# Shaping a nanobody against a copper A domain protein

A glutamate, the second of an adjacent pair, sits on a target strand where charged side chains give way to hydrophobic ones. This site belongs to a cytochrome oxidase subunit II copper A binding domain-containing protein from unclassified Planctomycetaceae, and the binder is a nanobody. All structures and binding effects here are computed, not measured.

Target sequence: MKTRKQYFSFNCRLTIVAVFLFVGCTSEPVAPIHQVKIEMIGNDFKWNSRYAGRDGEFNTEDDRLAKQVLHVPLEADIEIVLKSRDYLYTLELPFADKEEIAVPDLAFSLQFKADRLGSFKMPGSQMCGYTHPDLIGTLIIESQEEFSRWLDRNRNGDVAD

Starting nanobody: EVQLQASGGGLVQAGGSLRLSCAASGSIRNIYVTAWYRQSPGKERELVAKSFRGRLTYADSVKGRFTISNDAAKNTVDLQMNSLKPEDTAVYYCNAIILPGSSGGGPHPIVWGQGTQVTVSS

Predicted starting complex, target first:
Amino acid sequence: MKTRKQYFSFNCRLTIVAVFLFVGCTSEPVAPIHQVKIEMIGNDFKWNSRYAGRDGEFNTEDDRLAKQVLHVPLEADIEIVLKSRDYLYTLELPFADKEEIAVPDLAFSLQFKADRLGSFKMPGSQMCGYTHPDLIGTLIIESQEEFSRWLDRNRNGDVAD
Amino acid sequence: EVQLQASGGGLVQAGGSLRLSCAASGSIRNIYVTAWYRQSPGKERELVAKSFRGRLTYADSVKGRFTISNDAAKNTVDLQMNSLKPEDTAVYYCNAIILPGSSGGGPHPIVWGQGTQVTVSS
């Protein structure tokens, strides 16, 4: 007897052609992501980050949340929009030789290409760059497949890792 | 208290040049960022040029044509605008981001100058 046994969620389609009838199951390939936009907000000596959805806008159902650890796919163009809810903060990105400021009521951006795999520091600070461990960020540049899995695990706000 | 006064706007033909100046007065220590913004009618204000810790940033539409600089002798932040196009027509605003003073709890960190009109005719 046919039983519900270990079938995974694949997109299955009934395809009919003139000579043959067959039922095929496929797993759809994950489309590569070449542009990533992240909003990074300083508040109470911490970063809270949000990934923009497919329309490039924040505050959609597709937003992914993070804190100071950012995941991005290899070969993507990355934009990090820096904001603040309270103090002036800075974020360094030595990987790309960039630095930017987070200011209340204004937004400035860091832009770079994720051109090599790895884990890179993003030192952050409030007022002169000292002694706030929750402002010390990490940029993880990973494969498209790893990034897609990370997005799936972090859908709608699970940001613990 | 930092106060900003923008000047140097006017009418110019396409291909021409203008130099905008933003004079700072008052307690001008602790200026961390200087910037120029512009706003055309019916559009949102946009960043044109910014200076932060010696790092210069420009909008793509003005790269190679505009230059932000400090003039220490005049205590100004200037925007040299070359090869002007009708699309550059806007009200231009200067902006400073102030590091809070040593006494802490200072005024709001963002200071705006009044706008100066730039009009570029064909």
């Amino acid at each position: 007897m046919k039983t519900r046994k270990q079938y995974f969620s694949f997109n299955c389609r009934l395809t009919i052609v003139a000579v043959f009838l067959f039922v095929g199951c496929t797993s759809e390939p994950v489309a590569p992501i070449h542009q990533v936009k992240i909003e990074m907000i300083g508040n109470d000596f911490k970063w809270n980050s949000r990934y923009a959805g497919r329309d490039g806008e924040f505050n959609t159902e597709d937003d992914r949340l993070a804190k100071q650890v950012l995941h991005v796919p290899l070969e993507a163009d990355i934009e990090i929009v820096l904001k603040s809810r309270d103090y002036l903060y800075t974020l360094e990105l030595p990987f790309a030789d960039k630095e930017e400021i987070a200011v209340p009521d204004l937004a400035f951006s860091l832009q770079f290409k994720a051109d090599r795999l790895g884990s890179f520091k993003m030192p952050g600070s409030q007022m002169c760059g000292y002694t706030h461990p929750d402002l010390i960020g990490t940029l993880i540049i990973e494969s498209q497949e790893e990034f897609s899995r990370w997005l799936d695990r972090n859908r709608n706000g699970d940001v613990a890792d | 208290e930092v106060q900003l006064q923008a000047s140097g706007g006017g009418l110019v033909q396409a291909g021409g040049s203008l130099r905008l100046s933003c004079a700072a007065s008052g307690s001008i220590r602790n200026i961390y960022v200087t910037a120029w913004y512009r706003q055309s009618p019916g559009k949102e204000r946009e960043l044109v040029a910014k200076s932060f810790r010696g790092r210069l940033t420009y909008a793509d539409s003005v790269k190679g044509r505009f230059t932000i600089s400090n003039d220490a002798a005049k205590n100004t932040v200037d925007l040299q605008m070359n090869s002007l196009k009708p699309e550059d027509t806007a009200v231009y605003y200067c902006n400073a981001i102030i590091l809070p003073g040593s006494s802490g709890g200072g005024p709001h960190p963002i200071v705006w100058g009044q706008g100066t009109q730039v009009t570029v005719s064909s």

Numbering runs sequentially along each chain, without an antibody scheme. Each mutant is built on and compared with the template, the best design so far.

## CDR3 and the hydrophobic patch

Q: Is the N95F/I98P mutant predicted to strengthen or weaken binding?

A: Predicted to weaken it. In CDR3, Asn95 only grazes target Leu106, whereas phenylalanine rests against target Leu106 and Phe108. Proline loses Ile98's faint touch on target Leu88, although binder Pro100 now reaches target Met127 and Cys128. The added contacts do not explain the drop; proline may distort the loop.

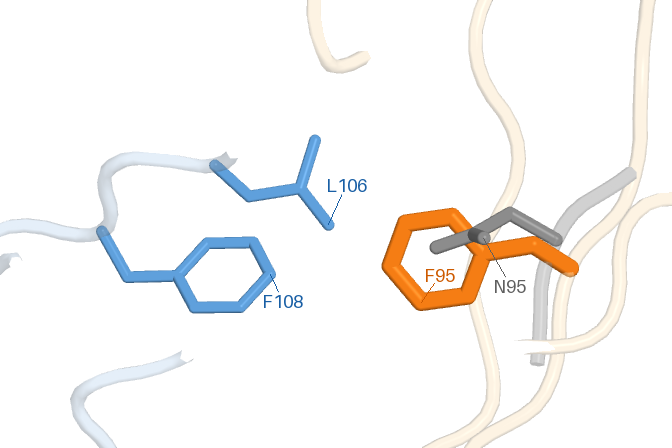
N95F beside target Leu106 and Phe108, with the old side chain gray, the new one orange and target residues blue. Only one of the repeated predictions is pictured each time, with dashes for its possible hydrogen bonds; the text follows the consensus of the predictions, so the two can differ.

Q: Is L99F tolerated without loss of predicted affinity?

A: Yes, with affinity about unchanged. This CDR3 side chain trades target Met127 for Cys128, apparently an even exchange of hydrophobic contacts. The template keeps leucine.

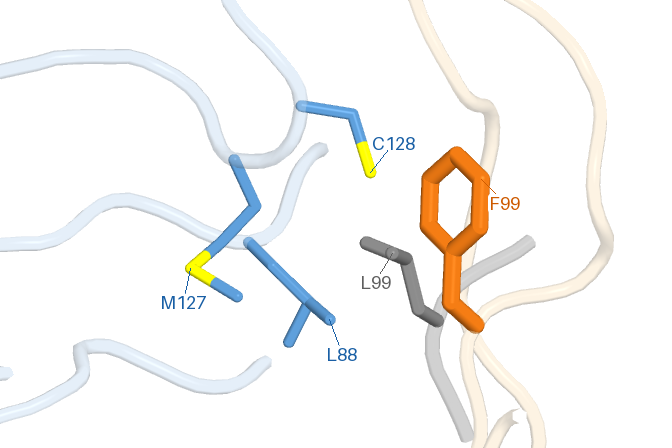
L99F with target Leu88, Met127 and Cys128.

Q: True or false: Y32D/N95G/I110L would boost predicted affinity.

A: False; it falls sharply. Aspartate in CDR1 loses Tyr32's contact with target Ile101, and glycine loses Asn95's touch on target Leu106. Leucine at CDR3 position 110 keeps target Leu106 but releases Val103. Binder Tyr37 also reaches that leucine of the target, yet thinner hydrophobic coverage overall is a plausible cause.

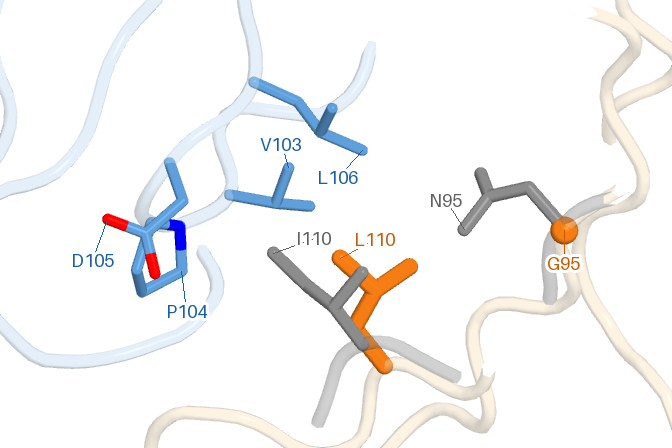
I110L and N95G with target Val103, Pro104, Asp105 and Leu106.

## CDR2 and the acidic strand

Q: Would the K50H mutant be expected to bind less well than the template?

A: No, it is predicted to bind better and becomes the template. In CDR2, Lys50 forms a salt bridge with target Glu100 and lies against Phe108. Histidine hydrogen-bonds to that glutamate and nestles against both residues, while binder Val33 gains contact with target Phe108. A compact polar ring seems to suit this boundary between acid and aromatic.

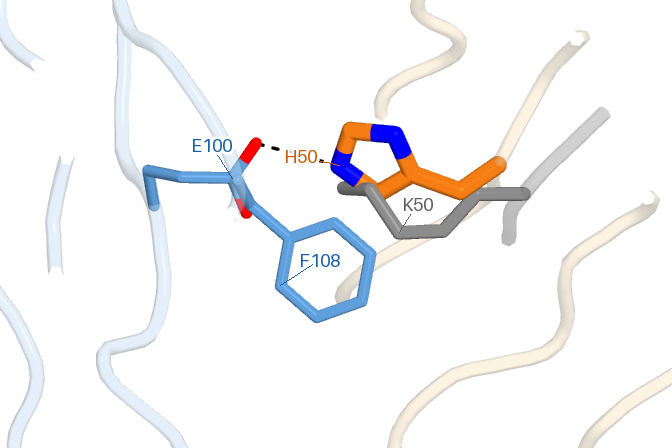
K50H with target Glu100 and Phe108.

Q: Is H50K/F52W predicted to strengthen or weaken binding?

A: Predicted to weaken it. Lysine restores the salt bridge, but binder Val33 leaves target Phe108. Tryptophan keeps Phe52's contacts with target Glu99, Glu100 and Ile101 and adds Thr90, while binder Arg55 gains a salt bridge to target Glu99. Losing histidine could account for the decline, so tryptophan's own effect is unclear.

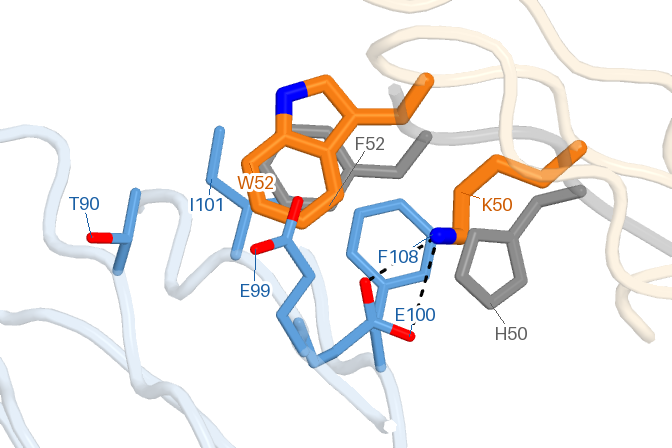
F52W and H50K with target Thr90, Glu99, Glu100, Ile101 and Phe108.

Q: Is Y32I/F52I/R55E tolerated without loss of predicted affinity?

A: No, the loss is large, and the mutant cannot be placed reliably on the target. In the template, Tyr32 meets target Met127, Phe52 covers the strand, and Arg55 forms a salt bridge with target Asp97. Removing aromatic rings while putting an acid near acids could all contribute.

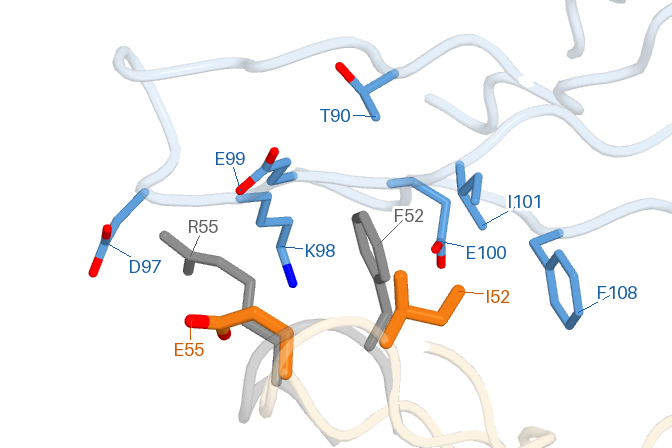
F52I and R55E overlaid on the template's pose, with target Asp97 through Ile101 and Phe108.

Q: True or false: R53E/I110T would raise predicted affinity.

A: False; it drops steeply, leaving no trustworthy model of the complex. Arg53 in CDR2 normally pairs with target Glu99, which glutamate would probably repel. Threonine also offers less hydrophobic surface than Ile110 to target Val103 and Leu106.

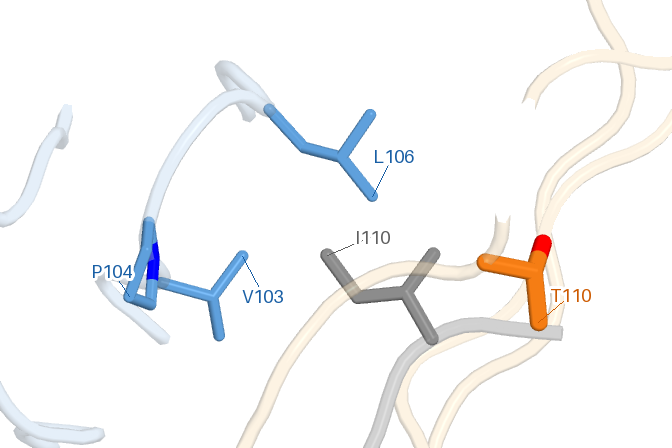
I110T with target Val103, Pro104 and Leu106.

Q: Would H50E be expected to bind less well than the template?

A: Yes, far less well, and its position on the target becomes uncertain. The change replaces the hydrogen-bond partner of target Glu100 with another acid. Charge repulsion is the likely reason, since both histidine and lysine can pair with that glutamate.

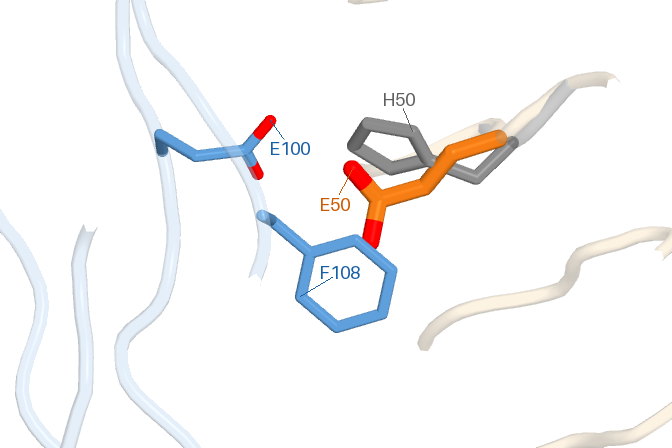
H50E overlaid on the template's pose, with target Glu100 and Phe108.

## CDR3 packing and the CDR2 arginines

Q: Is I97V/S103G predicted to strengthen or weaken binding?

A: Predicted to strengthen it, and both changes enter the template. In the preceding template, CDR3's Ile97 only brushes target Leu88, Val103 and Leu106; valine settles against the first two. Binder position 103 makes no lasting contact either way. The shorter valine may seat better, though glycine could help by freeing the loop.

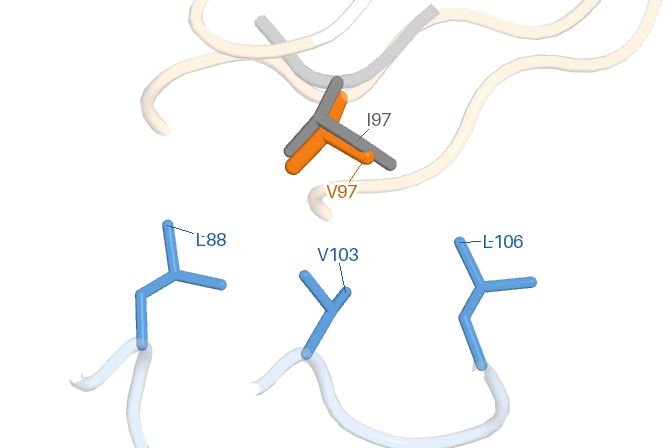
I97V with target Leu88, Val103 and Leu106.

Q: Is R53K tolerated without loss of predicted affinity?

A: Yes, affinity stays about level. Lysine preserves both the packing and the salt bridge with target Glu99, suggesting that either long, positive side chain serves. The template retains arginine.

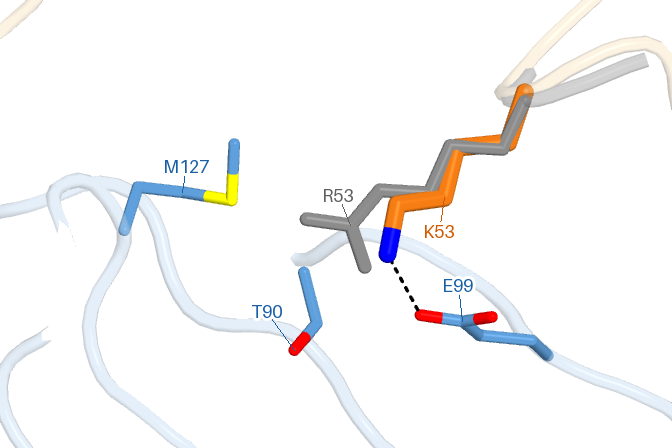
R53K with target Thr90, Glu99 and Met127.

Q: True or false: R55K/V97G/I110A would boost predicted affinity.

A: False; it goes down greatly, and no dependable binding arrangement emerges. Lysine keeps the charge facing target Asp97, but glycine and alanine strip away much of what covers target Leu88, Val103 and Leu106. That lost packing is the likelier cause, though no change is isolated.

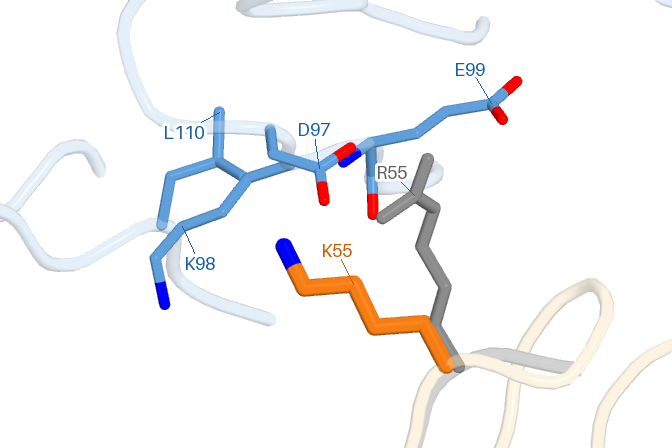
R55K overlaid on the template's pose, with target Asp97, Lys98, Glu99 and Leu110.

Q: Would R53F be expected to bind less well than the template?

A: Yes, less well. Phenylalanine gives up the salt bridge with target Glu99 and leans on target Met127. Binder Arg55 picks up that glutamate, apparently without compensating. Together with the lysine result, this points to a preference for positive charge at binder position 53.

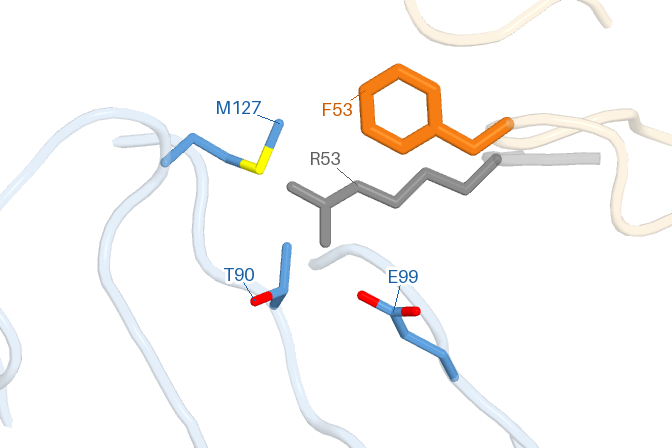
R53F with target Thr90, Glu99 and Met127.

Q: Is R55P predicted to strengthen or weaken binding?

A: Predicted to weaken it greatly. Arg55 forms a salt bridge with target Asp97, hydrogen-bonds to its backbone, and lies along target Lys98 and Glu99. Proline keeps none of this. It also restricts the CDR2 backbone, so the lost contacts need not be the cause.

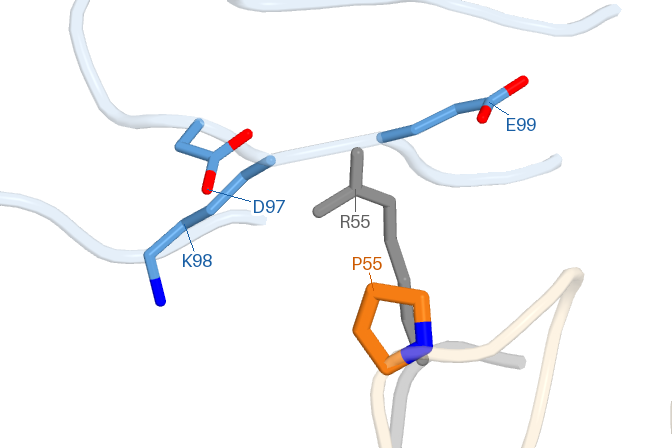
R55P with target Asp97, Lys98 and Glu99.

Q: Is Y32H/V33Q/R53Y tolerated without loss of predicted affinity?

A: No, affinity falls a long way, and the modelled complex is unreliable. In the template, Tyr32 touches target Leu88 and Met127, while Val33 meets target Ile101 and Phe108. More polar replacements may suit those surfaces poorly, and tyrosine removes the charge facing target Glu99.

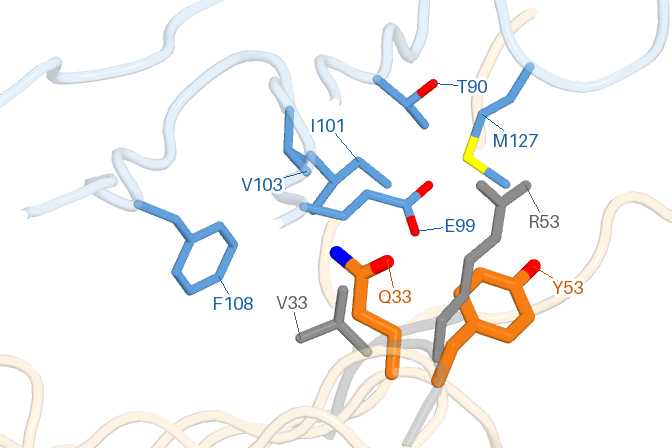
V33Q and R53Y overlaid on the template's pose, with target Glu99, Ile101, Phe108 and Met127.

Q: True or false: R55G would raise predicted affinity.

A: False; it stays about level, and arginine remains in the template. Glycine loses the same contacts as proline, while binder Phe52 gains target Met127 and binder His108 gains target Leu88. The bridge to target Asp97 therefore looks dispensable, and proline's penalty more likely reflects backbone shape.

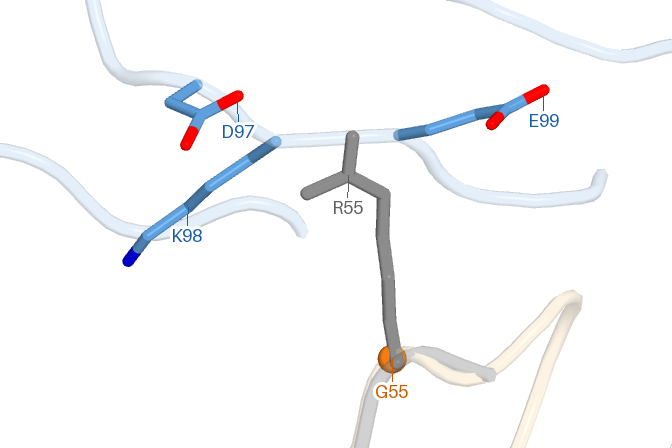
R55G with target Asp97, Lys98 and Glu99.

## Around the target's loops

Q: Would F52L/I98P/L99F be expected to bind less well than the template?

A: Yes, far less well, with no convincing placement. Leucine removes the ring covering target Glu99, Glu100 and Ile101. Binder Ile98 and Leu99 only skim target Leu88 and Cys128, respectively. Since L99F alone was neutral earlier, suspicion falls on the lost ring or the proline.

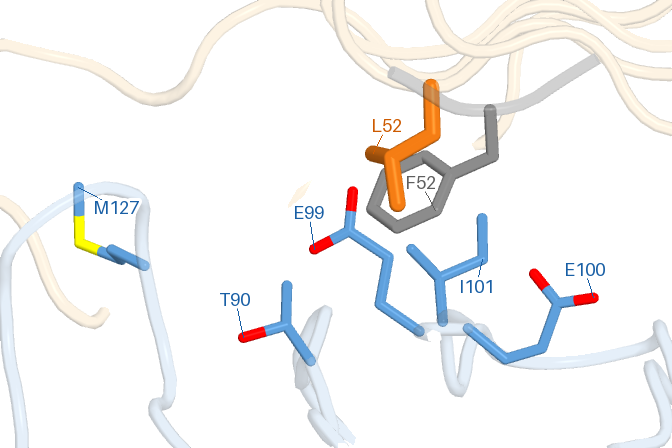
F52L with target Thr90, Glu99, Glu100, Ile101 and Met127.

Q: Is Y32V/G105S/H108V predicted to strengthen or weaken binding?

A: Predicted to strengthen it, making this the template. Valine at binder position 32 sits more lightly than tyrosine on target Leu88 and Met127, and brushes Ile101. In CDR3, position 105 stays out of steady contact, while Val108 reaches target Leu88 and Pro104, where histidine had no lasting hold. Binder Val97 leaves target Leu88, and binder Arg53 loses its packing on target Glu99 but keeps the salt bridge. The new hydrophobic contact may drive the gain, but the changes are not tested separately.

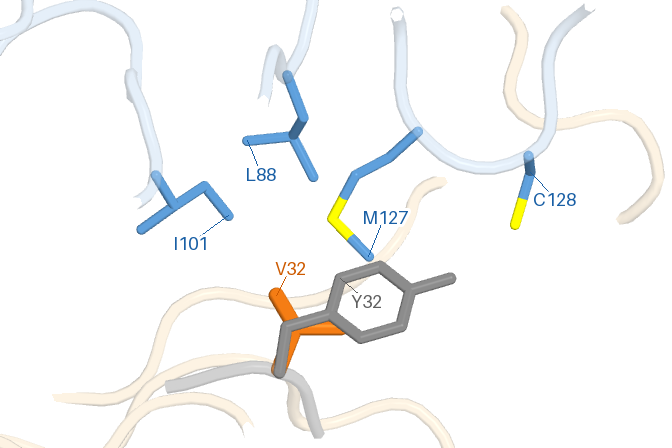
Y32V with target Leu88, Ile101, Met127 and Cys128.

Q: On this template, is L99F tolerated without loss of predicted affinity?

A: Yes, with affinity much the same. Phenylalanine keeps leucine's contact with target Cys128 and adds Met127, to no evident benefit. Leucine stays.

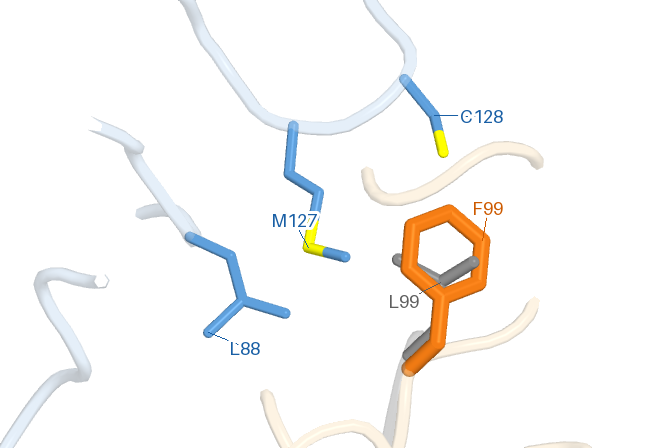
L99F with target Leu88, Met127 and Cys128.

## The whole interface

The best design carries Y32V, K50H, I97V, S103G, G105S and H108V. It is predicted to bind far better than the starting nanobody, with a confidently modelled interface.

Final nanobody: EVQLQASGGGLVQAGGSLRLSCAASGSIRNIVVTAWYRQSPGKERELVAHSFRGRLTYADSVKGRFTISNDAAKNTVDLQMNSLKPEDTAVYYCNAVILPGSGGSGPVPIVWGQGTQVTVSS

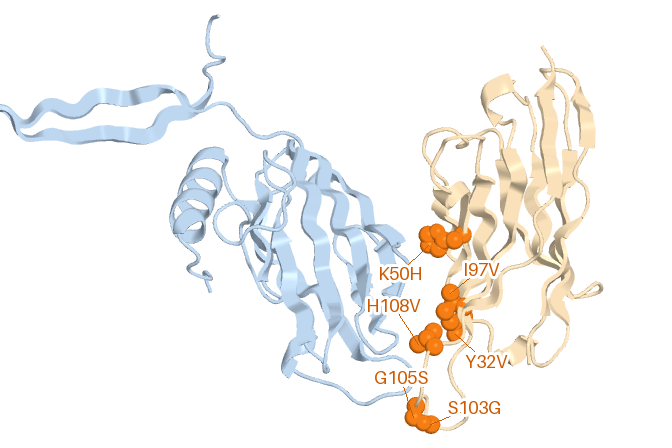
The final complex, with the target pale blue, the binder pale orange and side chains that differ from the start as orange spheres.

Along the acidic strand, the predictions favor histidine at binder position 50, against target Glu100 and Phe108, and arginine or lysine at 53, facing target Glu99. Phenylalanine at binder position 52 covers the strand, though its replacements are tested only in combinations. Binder position 55 accepts arginine or glycine.

On the hydrophobic surface, the favored design places Val33 against target Ile101 and Phe108, framework Leu47 against target Phe108, Val97 and Ile110 against target Val103, and Val108 against target Leu88 and Pro104. Binder position 99 takes leucine or phenylalanine.

The predictions disfavor glutamate at binder position 50, phenylalanine at 53 and proline at 55. With less certainty, because the changes come in groups, they also argue against acids at 53 or 55, proline at 98, and very small or polar side chains at 33, 97 and 110.